Interviewer: Which surface of the target, a DUF5629 domain-containing protein from Gammaproteobacteria, does this antibody Fv cover?

The target sequence is MTTLATALESSDMLLIDGLHAFDFTFDANGLLIECMDGRDLKRWKFTAEQVAAAIGAGDEWRLNDDQGEHQLVCLSAVSSDDDDDDEDDYDDEAPDLEAPAER

The starting heavy and light chains are VH: QVQLVQSGAEVKKPGASVKVSCKASGYTFTTHEIHWVRQAPGQGLEWMGWIYPRSGDTNYAQKFQGRVTMTRDTSISTAYMELSRLRSDDTAVYYCARGPRLVPGNYLHYPRYWGQGTLVTVSS VL: DIQMTQSPSSLSASVGDRVTITCRASQSIDSFLNWYQQKPGKAPKLLIYAADTLQSGVPSRFSGSGSGTDFTLTISSLQPEDFATYYCQQGSDEPLTFGQGTKVEIK

Designer: It covers strands and adjoining loops, where target F22 and M36 offer nonpolar surface amid charged D12, D23, E34 and R39. Numbering runs sequentially along each chain. All structures and binding effects here are predictions from modelled interfaces, not measurements.

Interviewer: What does heavy R to G at position 112, with light I to N at 29 and F to G at 32, do to the complex?

Designer: It is predicted to weaken it. In the reference, our best design so far, heavy R112 in CDR-H3 forms salt bridges with target D23 and E34. In CDR-L1, F32 rests on target M36 and R39, which I29 grazes. The mutant has no reliable placement, plausibly because glycine supplies neither charge nor packing.

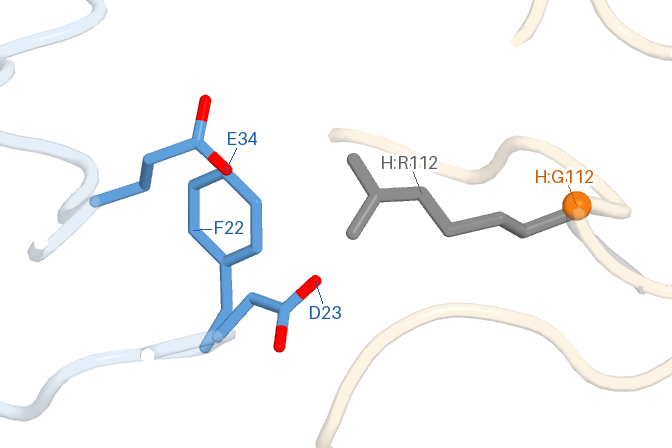
Heavy R to G at 112, overlaid on the earlier pose near target D23 and E34, with the old side chain gray, the new orange and the target blue. Here and below, any dashes link polar atoms that lie close in one sampled model; the description keeps to bonds found in a majority of the models.

Interviewer: Is heavy R to N at position 101 a gain-of-affinity mutation?

Designer: No, predicted affinity is unchanged. This CDR-H3 residue loses its contacts with target D12 and F24 but keeps its packing and backbone hydrogen bond with F22. A new bond from heavy H32 to target D23 may compensate.

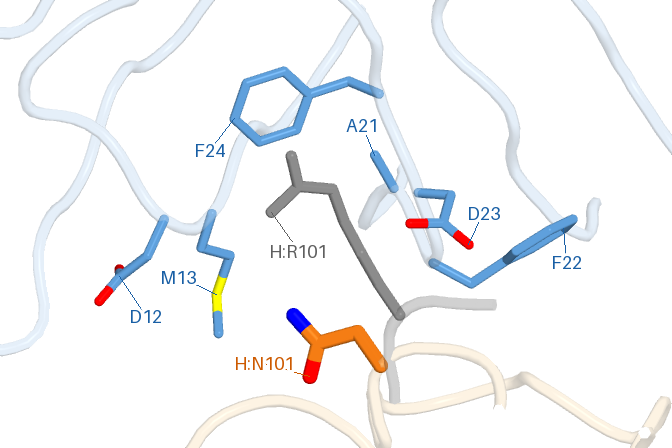
Heavy R to N at 101, near target D12, F22 and F24.

Interviewer: How do heavy T to H at 31 and L to N at 108, with light T to W at 53, affect engagement?

Designer: Probably no change, by prediction. Histidine in CDR-H1 still touches target D12, and tryptophan in CDR-L2 covers target L41 as well as R43. But heavy 108 in CDR-H3 leaves target M36, and light F32 loses its packing, so gains and losses may cancel.

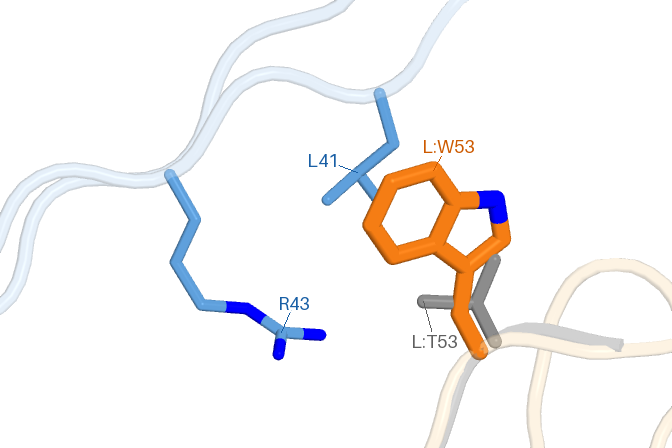
Light T to W at 53, beside target L41 and R43, with the old binder overlaid on the new pose.

Interviewer: What do heavy N to I at 106 and Y to I at 110, with light S to D at 92, do to the complex?

Designer: They strengthen it greatly in the model, and this mutant becomes the reference. In CDR-L3, aspartate turns a hydrogen bond with target R39 into a salt bridge. In CDR-H3, I110 keeps the packing on target F22, while I106 leaves it to skim M36, G38 and R39. The shifted pose also brings heavy E33, W50 and L102 against target R103. Charge pairing may help, but no mutation earns the credit alone.

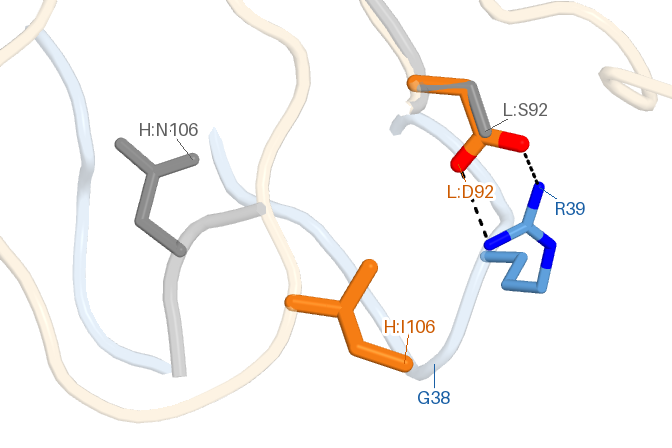
Heavy N to I at 106 and light S to D at 92, near target G38 and R39, with the old binder overlaid on the new pose.

Interviewer: Does affinity rise with heavy V to Q at 103, plus light F to L at 32 and E to K at 94?

Designer: No, predicted affinity falls. Glutamine in CDR-H3 keeps valine's packing on target H20 and F22 and adds a hydrogen bond. However, the smaller leucine only brushes target M36 and R39. Lysine in CDR-L3 may repel target R103, which loses several partners.

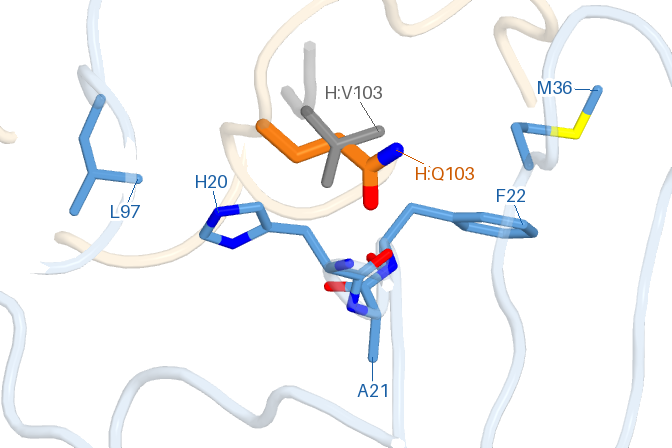
Heavy V to Q at 103, beside target H20 and F22.

Interviewer: Predict engagement after heavy P to Y at 100 and V to T at 103, with light A to Q at 50.

Designer: Probably much weaker. Heavy P100 and V103 in CDR-H3 normally sit against target F22, and light A50 in CDR-L2 against target L41. No convincing pose emerges, perhaps because these nonpolar contacts cannot take the added bulk or polarity.

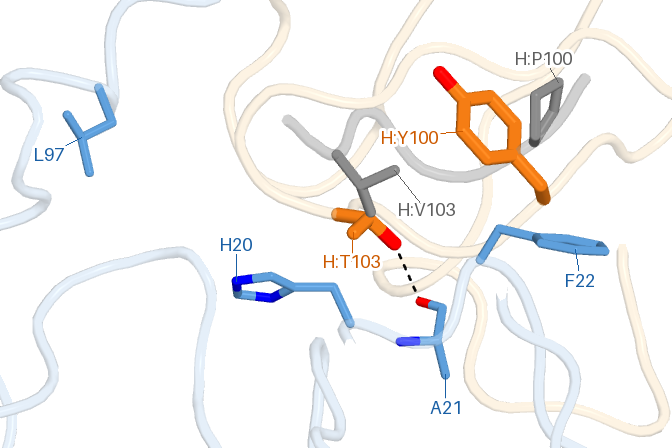
Heavy P to Y at 100 and V to T at 103, near target H20 and F22.

Interviewer: What does heavy D to K at position 57 do to the strength of the complex?

Designer: Nothing notable is predicted. The CDR-H2 aspartate only grazes target A99, and lysine finds no lasting partner. Some packing on target R103 goes, at no evident cost.

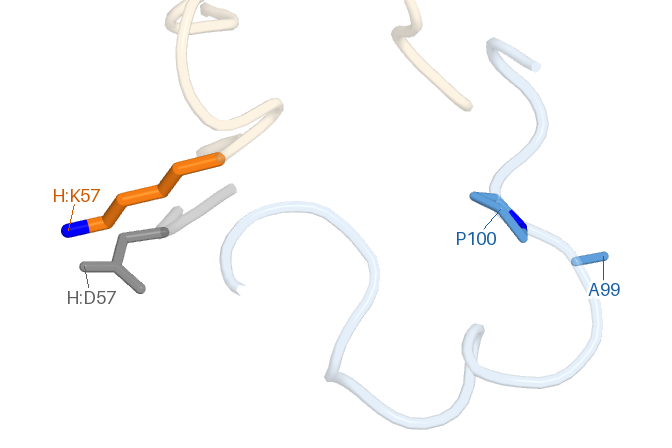
Heavy D to K at 57, near target A99 and P100.

Interviewer: Is there an affinity gain from heavy T to I at 31 and L to N at 108, with light F to L at 32?

Designer: No, computed affinity holds level. Isoleucine packs more fully on target D12, while heavy 108 stays marginal at target M36. Leucine loosens the hold on target M36 and R39, and contacts with R103 drop away, possibly offsetting a gain.

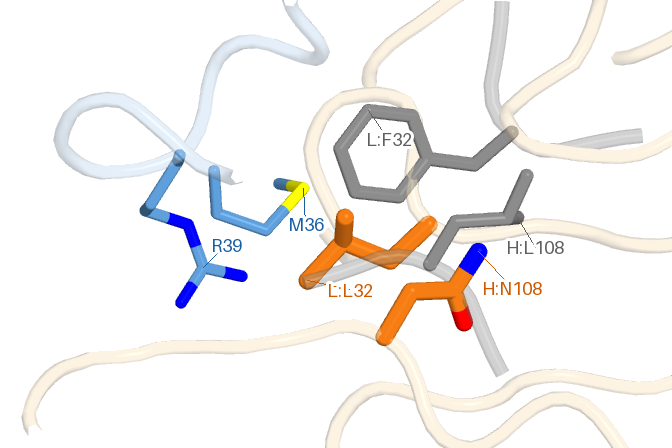
Light F to L at 32 and heavy L to N at 108, near target M36 and R39.

Interviewer: What happens to engagement with heavy P to G at 100 and H to L at 109, plus light F to Y at 32?

Designer: It is predicted to weaken. Tyrosine preserves the ring's packing and adds a hydrogen bond to the backbone of target G38. But heavy G100 and R101 largely let go of target F22, and leucine in CDR-H3 cannot make histidine's bond to target R103. Glycine may also slacken the loop.

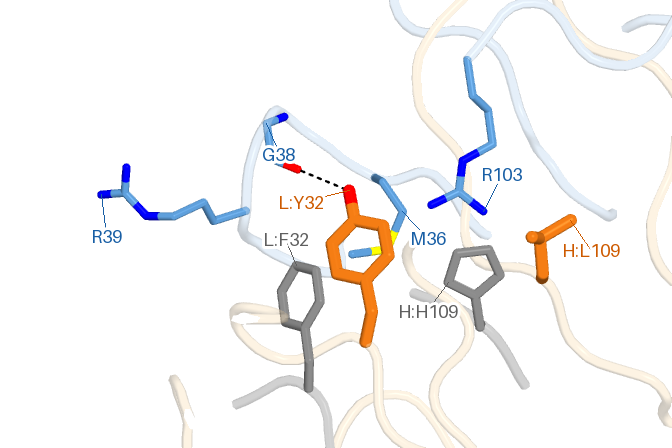
Light F to Y at 32 and heavy H to L at 109, with target M36, G38, R39 and R103.

Interviewer: What does heavy T to N at position 30 do to the complex?

Designer: Nothing notable, in the model. Neither residue at this CDR-H1 position holds the target. Contacts with target R103 vanish here too, suggesting they are dispensable.

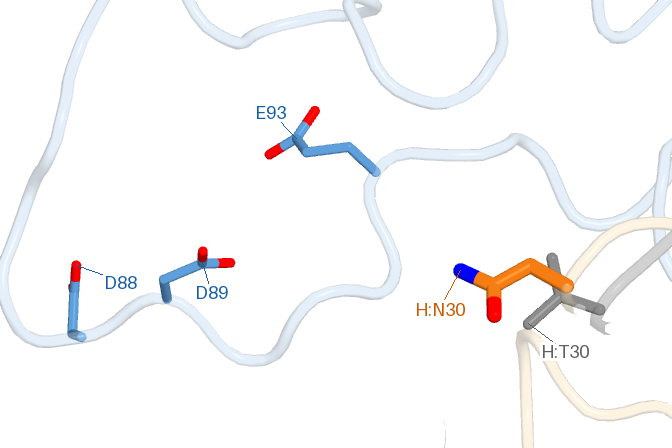
Heavy T to N at 30, with target D88, D89 and E93.

Interviewer: Do heavy P to V at 100, R to P at 101 and Y to R at 107 raise affinity?

Designer: No, predicted affinity drops sharply. The mutant finds no dependable pose. Proline lacks a backbone NH and may disrupt the pairing with target F22 that both arginine and asparagine make at heavy 101. Replacing Y107, also in CDR-H3, puts a like charge where tyrosine bonds to target R103.

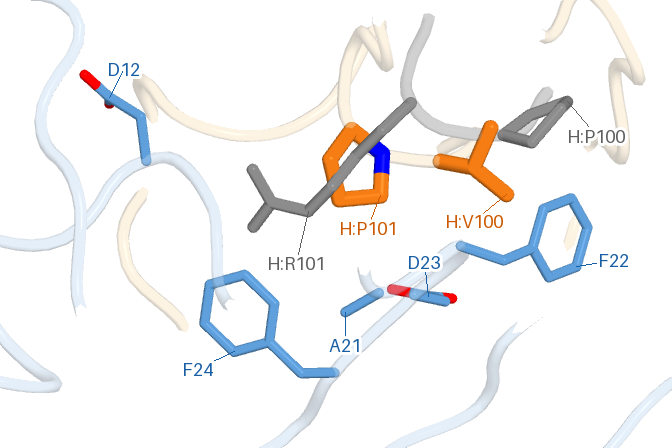
Heavy P to V at 100 and R to P at 101, near target D12, F22 and F24.

Interviewer: Predict engagement with heavy P to S at 100, P to Q at 104 and H to D at 109.

Designer: Probably far weaker. Serine still touches target F22, but heavy 104 moves from target H20 to target P100, and aspartate fails to keep the bond to target R103. Losing two prolines may cost CDR-H3 its shape.

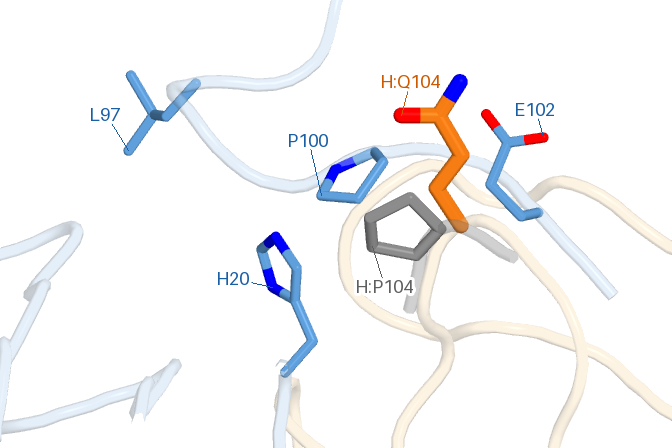
Heavy P to Q at 104, near target H20 and P100.

Interviewer: What does heavy T to I at position 31 do on its own?

Designer: It strengthens the modelled complex and joins the reference. Threonine only skims target D12, whereas the larger, nonpolar isoleucine lies against both D12 and A77. Heavy Y107 also meets target M36. That packing apparently outweighs lost contacts with target R103 and the D12 backbone.

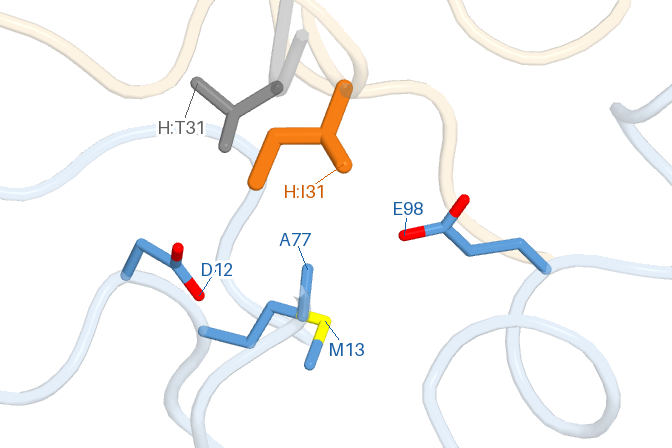
Heavy T to I at 31, beside target D12 and A77.

Interviewer: Do heavy D to K at 57 and I to E at 106, with light T to F at 53, increase affinity?

Designer: Yes, predicted affinity improves, and all three carry forward. Glutamate keeps isoleucine's packing on target R39, adds a salt bridge and reaches G38. Phenylalanine covers target L41 and R43, as threonine does, while lysine now touches target A101. Lysine alone is neutral on the earlier reference, so the salt bridge is an appealing explanation, though not an isolated one.

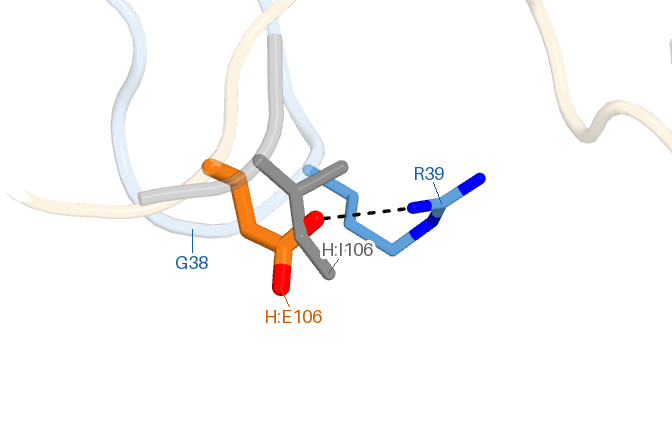
Heavy I to E at 106, beside target G38 and R39.

Interviewer: How does heavy L to W at position 102 affect engagement?

Designer: It probably weakens it, by prediction. Leucine in CDR-H3 touches target A99, while tryptophan spreads over target E98, A99 and P100. These broader contacts do not explain the decline.

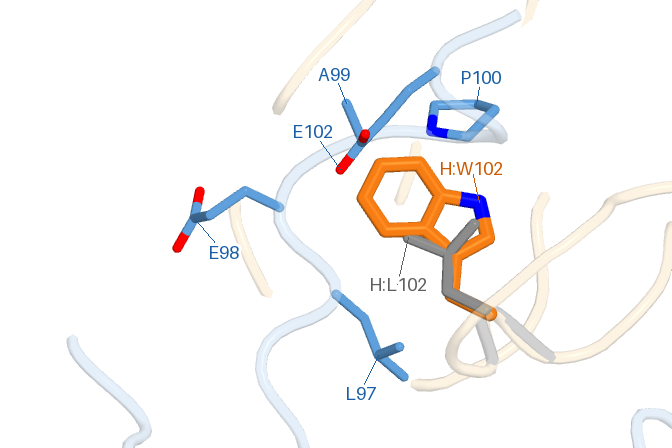
Heavy L to W at 102, against target E98, A99 and P100.

Interviewer: Which design is best overall?

Designer: The reference with heavy I31, K57, E106 and I110 and light F53 and D92, predicted to bind far better than the start.

Its sequences are VH: QVQLVQSGAEVKKPGASVKVSCKASGYTFTIHEIHWVRQAPGQGLEWMGWIYPRSGKTNYAQKFQGRVTMTRDTSISTAYMELSRLRSDDTAVYYCARGPRLVPGEYLHIPRYWGQGTLVTVSS VL: DIQMTQSPSSLSASVGDRVTITCRASQSIDSFLNWYQQKPGKAPKLLIYAADFLQSGVPSRFSGSGSGTDFTLTISSLQPEDFATYYCQQGDDEPLTFGQGTKVEIK

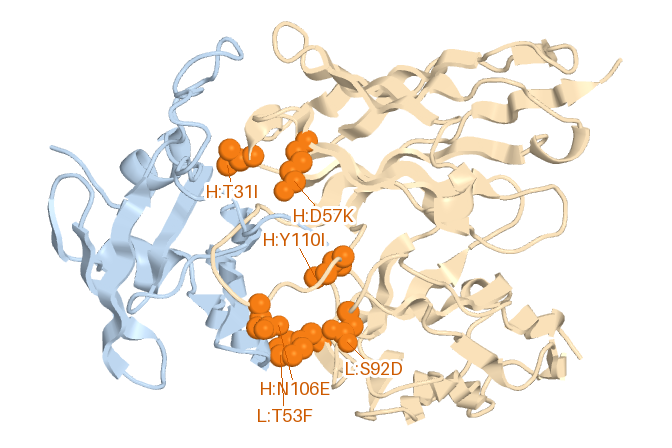
The final complex, with the target pale blue, the binder pale orange and side chains that differ from the start as orange spheres.

Interviewer: What does this target want from a binder?

Designer: The predictions favor compact nonpolar residues around target H20 and F22, namely heavy P100, V103, P104 and I110, with backbone pairing from heavy 101. They favor acids at heavy 106 and light 30 and 92 around target R39, and heavy R98 and R112 facing target D23, with R112 also reaching E34. Isoleucine suits heavy 31, and rings fit at light 32 over target M36 and light 49 and 53 over target L41.

They argue against tryptophan at heavy 102 and against relying on target R103. Replacing the CDR-H3 prolines, putting proline at heavy 101 or stripping heavy R112 and light F32 also looks risky, though that evidence comes from combined mutations.